Interviewer: The target is a nuclear transport factor 2 family protein from Nocardioides ochotonae: MTLEELLAHAEITDLVHARLHCLDTKDWDRYGGFHTRDVVSRTWGDFPDDSAAAAAVVGRDALVAAVRTALGGPVPVTTVHRVQLADLRVTSSTTAEGTWSMEDRLWWEHADGLEHLHGWGHHQETYRLEDTWLVASRTLQRTRVERTPGYFDHLETSV

The starting minibinder is: GRTLIRNKTIDIEDLDEPEVYVVAVKHEGNVIWVFIDYKPNGEVDVTVKRQDEDTGAMSSDVDDIDVDVEVVDGKIIVEIFKLN

Folding the sequences together gives this model.
């Protein structure tokens, strides 16, 4: 491993931690800036009937808007994301790939009680060096989910 | 024909700044996501996605969804329809 690769490992690790910290603290002013402008984000990594682009949220602004809507609306969702590095490879002077073991817990209040999700899975991510290392793509692949029935009940229902 | 499933009016925060506005609605076991890319000249680009409520899987299988979007008086008026 070269010195450049070792520094990239450290910077990407800081990026991944900072991104999730801002997500969990709902720091929307900073959250977007951890991603390339053209970032591609997939919540589930198994879309056999869809193209990757068709199944993804594409673009930094769209990603921030979607996450803010899902977590920060009139019924705010409390989140805790924990990650552990599984594999990180610098693939060129400006690109890298990473897999992070991930565990999350989400809580929100619904009419008659507290709802929750406890999830396990992996983030499969790519990174690109611009002024700093940024997330260029991510896919969440769930291995296990335990949840109450009301996963999206904090969103508005059709008329 | 078509059936209205959601009507929403969004205040534009800053008319001179580009921004993505989002409407999400639960309908028949899915969440329909509408992304509205507002531009300062008053133009919008609209993208629609479907999310399975149980699995969370996203797709662009939205041929049964129609969306009308209008920018009027500093507001975005959004109507989401199910096609027959």

Designer: All structures and binding outcomes here are computed predictions, not laboratory measurements.

Interviewer: The binder's loop residue Glu53 rests against target Phe152, near the similarly charged Asp153. Which way, if any, does tyrosine in its place move predicted binding?

Designer: It stays about level, so glutamate remains. Tyrosine keeps the Phe152 contact and hydrogen-bonds to target Asp153 and the Pro149 backbone, without evident benefit.

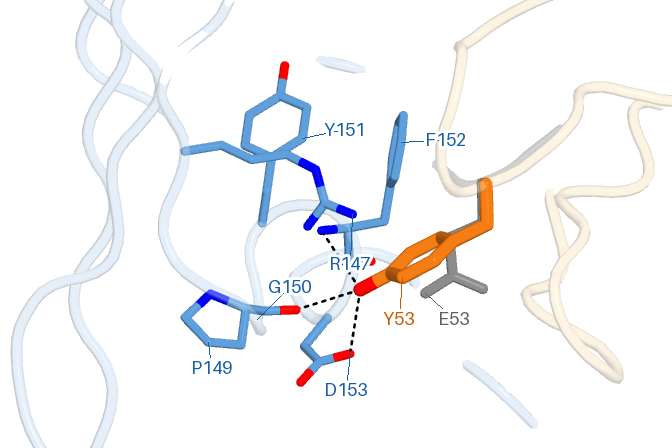
Tyrosine (orange) in place of binder Glu53 (gray), with target Pro149, Phe152 and Asp153 (blue). Dashes in these pictures mark polar contacts in a single prediction; the description keeps to bonds found in a majority of the models.

Interviewer: Gln51, on binder strand 4, also touches target Phe152. Would methionine there help or hurt?

Designer: It is predicted to help, and is carried forward. Methionine meets the same ring, which probably prefers a nonpolar neighbour to an amide.

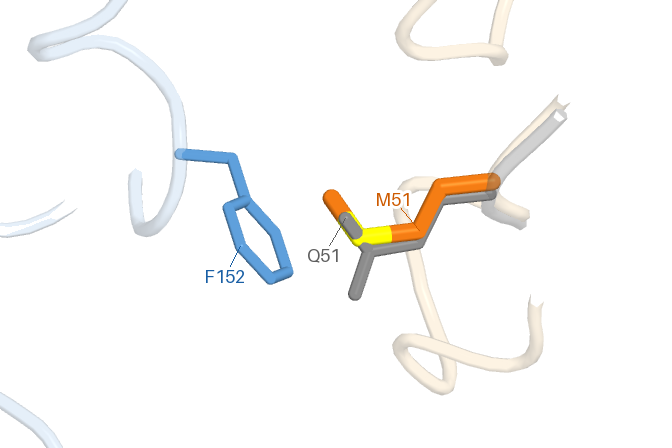
Methionine in place of binder Gln51, beside target Phe152.

Interviewer: Ile5, on binder strand 1, touches target Ser158 and pairs backbones with Val159. Does a leucine mutant outperform the best design so far?

Designer: No, it underperforms in the prediction. Leucine hardly reaches either residue, and binder Val25 and Lys26 lose contacts nearby. Isoleucine's preference for strands may support the pairing.

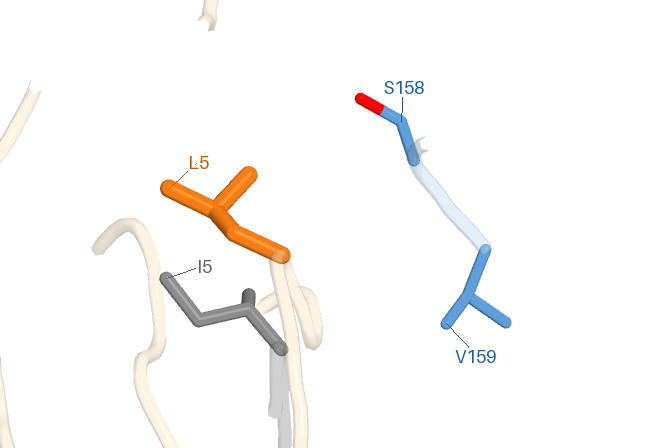
Leucine in place of binder Ile5, with target Ser158 and Val159.

Interviewer: Binder Glu53 still sits near target Asp153. Where does arginine in its place move binding?

Designer: Predicted binding barely shifts, so glutamate stays. Arginine forms a salt bridge with Asp153, while binder Lys26 gains contacts but leaves target Phe152. These changes may cancel.

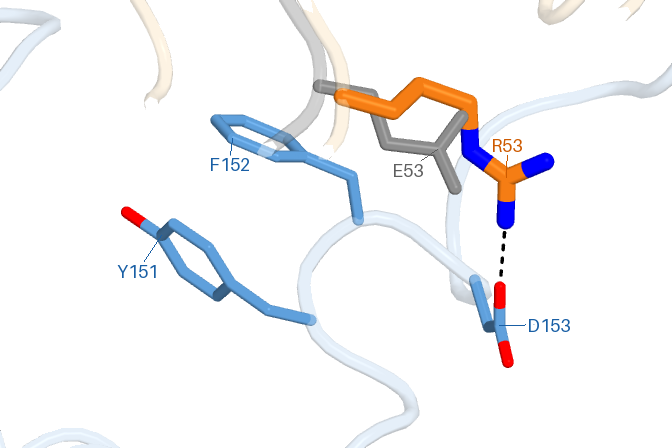
Arginine in place of binder Glu53, with target Phe152 and Asp153.

Interviewer: Met58, on binder strand 5, lies against target Ala55. Would tyrosine help or hurt?

Designer: It hurts predicted binding. Tyrosine reaches target Val57 as well, but binder Lys26 loses its contact with target Leu155 and a hydrogen bond to Ser158, possibly outweighing the gain.

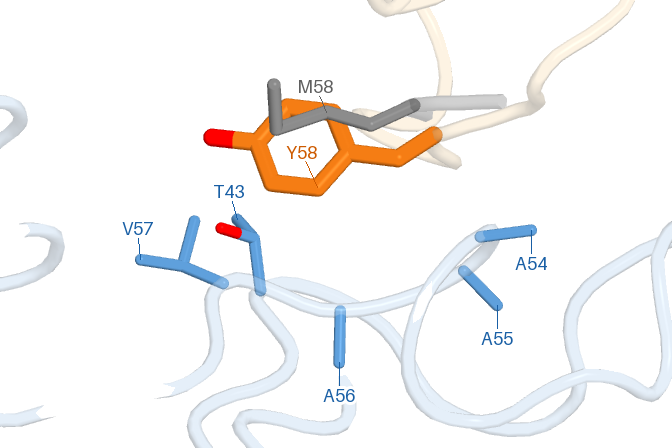
Tyrosine in place of binder Met58, with target Ala55 and Val57.

Interviewer: One mutant puts serine in place of Arg6, tryptophan in place of Glu53 and leucine in place of Gly56. The old residues, respectively, form a salt bridge with target Glu156, sit near Asp153 and graze Thr43. Does it outperform the best design so far?

Designer: It is predicted to, and all three replacements carry forward. Ser6, on strand 1, gives up the salt bridge. Trp53 lies against target Arg147 and Phe152, with a backbone hydrogen bond to Arg147, and Leu56, on strand 5, reaches target Leu117. Added packing may explain the gain, but no single replacement can be credited.

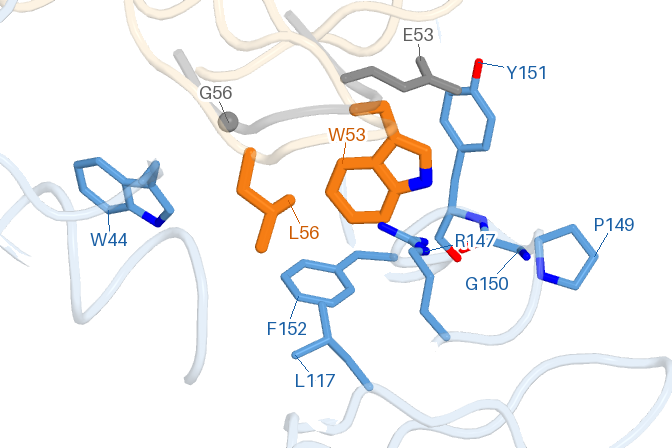
Tryptophan and leucine in place of binder Glu53 and Gly56, with target Leu117, Arg147 and Phe152.

Interviewer: Lys26, on binder strand 2, touches target Thr157. Which way does phenylalanine there move binding?

Designer: Downward, in the prediction. It meets target Tyr151 and pairs backbones with Leu155, but flexible, positive lysine may suit this acidic stretch better.

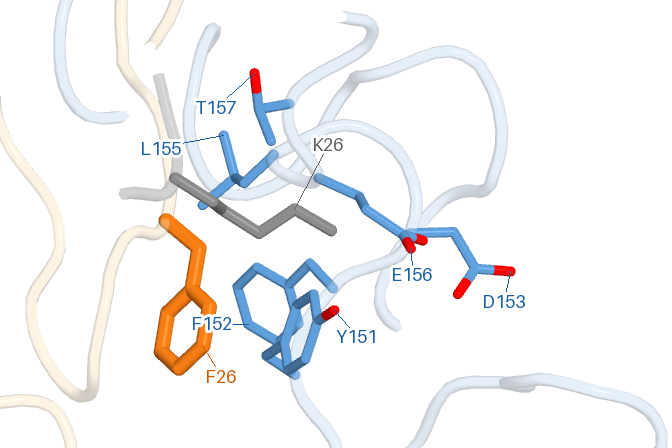
Phenylalanine in place of binder Lys26, with target Tyr151, Leu155 and Thr157.

Interviewer: Phe35, on binder strand 3, covers target Val57 and Ala66. Would leucine help or hurt?

Designer: It is expected to hurt. Leucine only brushes target Val57 and Ala62, and although binder Val20 gains contact with target Ala65, the smaller side chain probably leaves this patch underfilled.

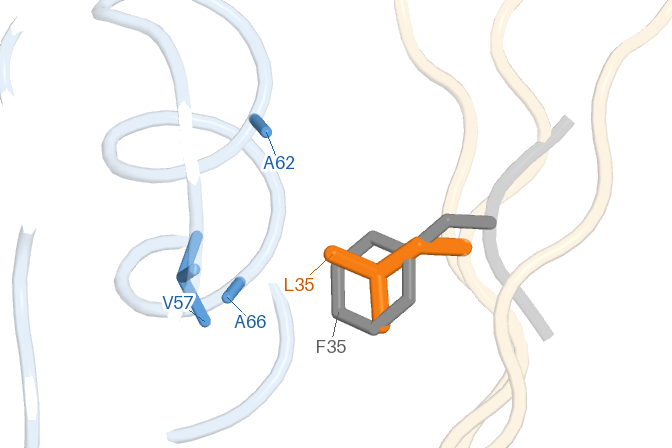
Leucine in place of binder Phe35, with target Val57, Ala62 and Ala66.

Interviewer: Lys49, on binder strand 4, touches target Ala55 and hydrogen-bonds to the backbones of Ala54 and Ala56. Does leucine there beat the best design so far?

Designer: Yes, by a large predicted margin, and it is kept. Leucine retains only the Ala55 contact, while binder Asn30 and Val31 gain contacts with target Tyr151. The alanine-rich loop plausibly favors a nonpolar partner, since burying a charge can cost more than its hydrogen bonds repay.

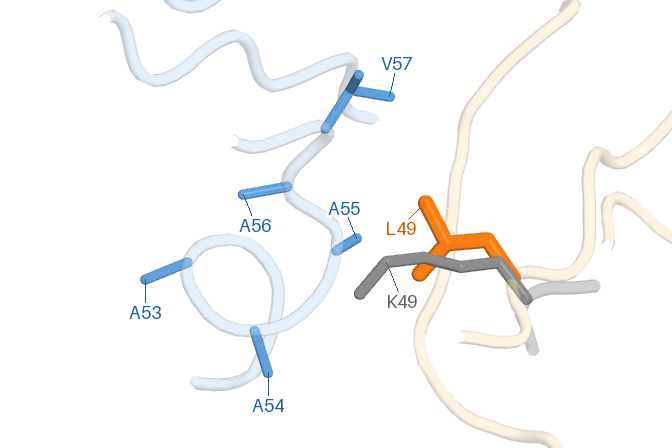
Leucine in place of binder Lys49, with target Ala54, Ala55 and Ala56.

Interviewer: Ala57, on binder strand 5, skims target Thr43, Trp44 and Gly45. Does threonine move binding either way?

Designer: Predicted binding holds about steady, so alanine stays. Threonine sits more closely against Trp44, apparently adding little.

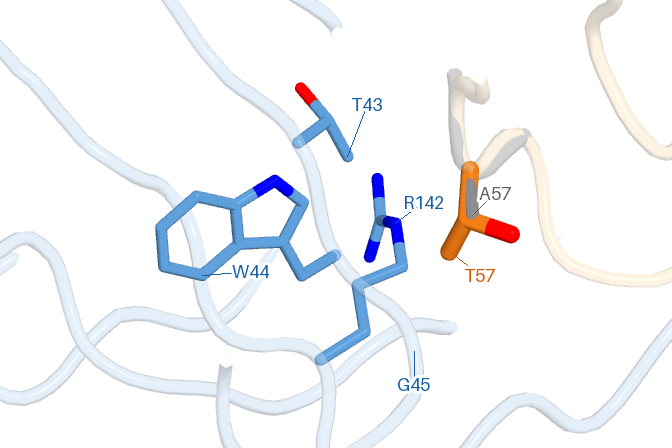
Threonine in place of binder Ala57, with target Thr43, Trp44 and Gly45.

Interviewer: Binder Trp53 now contacts target Arg147 and the stretch from Pro149 to Phe152. Would restoring glutamate help or hurt?

Designer: It helps predicted binding and carries forward. Glutamate keeps the Phe152 contact and the backbone hydrogen bond to Arg147, and adds a salt bridge with that arginine. Binder Lys26 also gains a salt bridge with target Asp153. Charge pairing seems to be worth more here than tryptophan's broad surface.

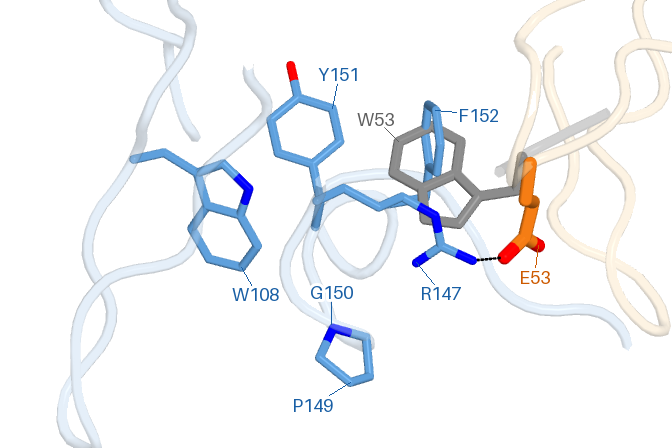
Glutamate in place of binder Trp53, with target Arg147 and Phe152.

Interviewer: Binder Phe35 sits against target Val57, Ala62 and Ala66. Does tyrosine there outperform the best design so far?

Designer: No, it is predicted to do far worse. Tyrosine keeps only Ala66, which binder Trp33 no longer touches. Its hydroxyl probably fits poorly in this nonpolar patch. Given the leucine result, both size and polarity seem to matter.

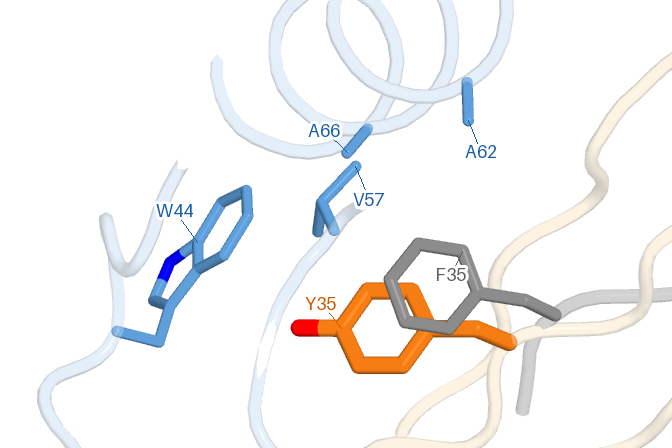
Tyrosine in place of binder Phe35, with target Val57, Ala62 and Ala66.

Interviewer: Val22, on binder strand 2, meets Ala65 and Thr69 on a target helix. Which way does glutamate move binding?

Designer: Sharply downward, in the prediction. The mutant cannot be placed reliably on the target, so its contacts are unknown. Burying a charge against the helix is a likely cause.

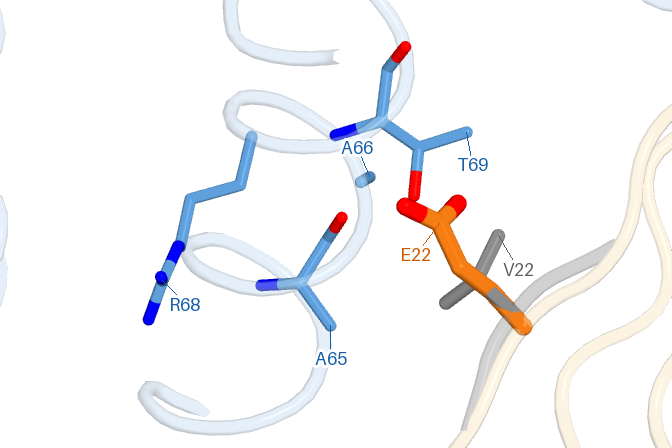
Glutamate in place of binder Val22, overlaid on the earlier design's pose, with target Ala65 and Thr69.

Interviewer: With binder Glu53 now paired with target Arg147 and touching Phe152, would arginine help or hurt?

Designer: It hurts predicted binding greatly. Arginine bonds to target Asp153 and the Tyr151 backbone but abandons both earlier partners, and binder Leu56 loses target Val145. The same replacement is roughly neutral in the earlier design, probably because glutamate has no Arg147 salt bridge to lose there.

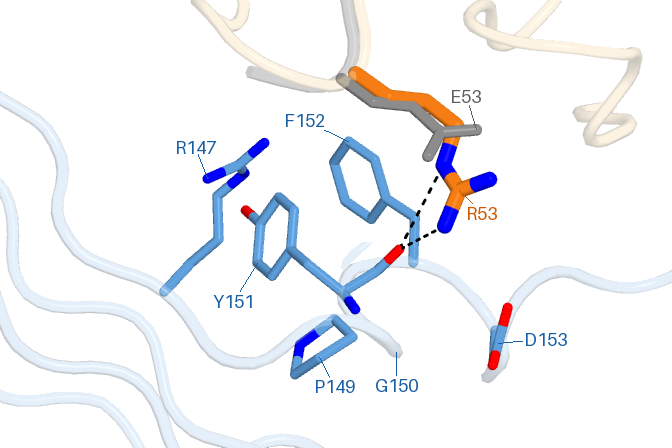
Arginine in place of binder Glu53, with target Arg147, Tyr151 and Asp153.

Interviewer: Consider histidine in place of Lys26, aspartate in place of Glu53 and methionine in place of Ser59. Lys26 and Glu53 both touch target Phe152 and form salt bridges with Asp153 and Arg147, respectively. Ser59, on binder strand 5, grazes target Ala55. Does this mutant beat the best design so far?

Designer: No, its predicted binding is weaker. His26 keeps its backbone hydrogen bonds but loses the salt bridge, Asp53 holds Arg147, and Met59 still hardly reaches Ala55. Neither His26 nor Asp53 covers Phe152, and binder Asp54 loses its own salt bridge with Arg147. Those losses may be responsible, but the replacements cannot be judged separately.

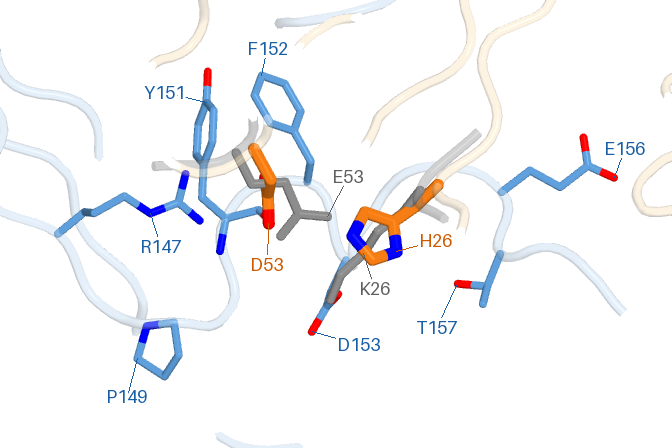
Histidine and aspartate in place of binder Lys26 and Glu53, with target Arg147, Phe152 and Asp153.

Interviewer: Binder Met51 leans on target Phe152. Where does valine in its place take binding?

Designer: Downward, as modelled. Valine still touches Phe152, but binder Glu53 loses its salt bridge with target Arg147, and binder Leu56 trades target Leu117 for Tyr151. Methionine may offer both the reach valine lacks and the nonpolar character glutamine lacks.

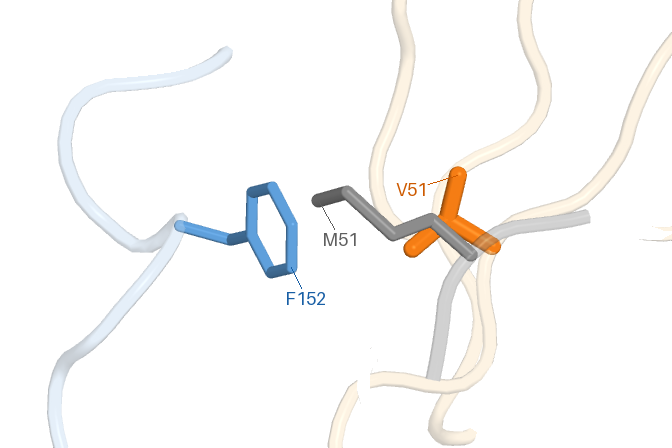
Valine in place of binder Met51, beside target Phe152.

Interviewer: Which design is best overall?

Designer: The one with serine in place of Arg6, leucine in place of Lys49 and Gly56, and methionine in place of Gln51. It has a confidently modelled interface and far better predicted binding than the start: GRTLISNKTIDIEDLDEPEVYVVAVKHEGNVIWVFIDYKPNGEVDVTVLRMDEDTLAMSSDVDDIDVDVEVVDGKIIVEIFKLN

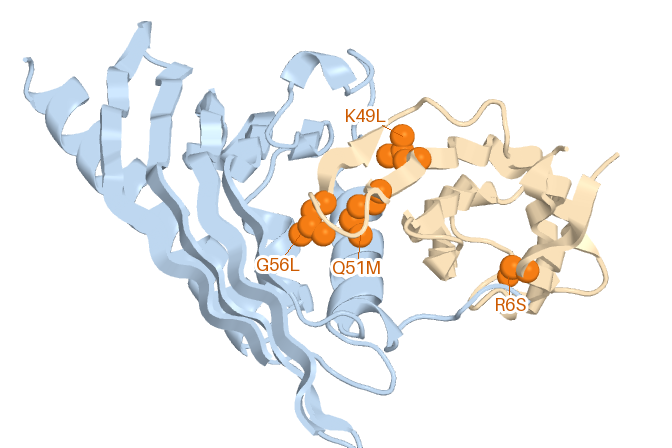
The final complex, with the target pale blue, the binder pale orange and the changed side chains as orange spheres.

Interviewer: What does this target want from a binder?

Designer: The predictions favor a nonpolar sheet face: binder Val20, Val22, Trp33 and Phe35 against the target helix spanning Asp61 to Ala70, and leucine at 49 against target Ala55. They favor long, nonpolar methionine at 51 on target Phe152. Binder Leu56 adds packing nearby, though its contribution is never isolated.

At the edges, they favor binder Glu53 paired with target Arg147, binder Lys26 paired with target Asp153, and backbone hydrogen bonds from binder Ile5 and Lys26 to the target's tail.

On the binder, they argue most strongly against glutamate at 22, tyrosine at 35, and reversing the charge at 53 once its salt bridge exists. Leucine at 5 or 35, valine at 51, phenylalanine at 26 and tyrosine at 58 are also disfavored.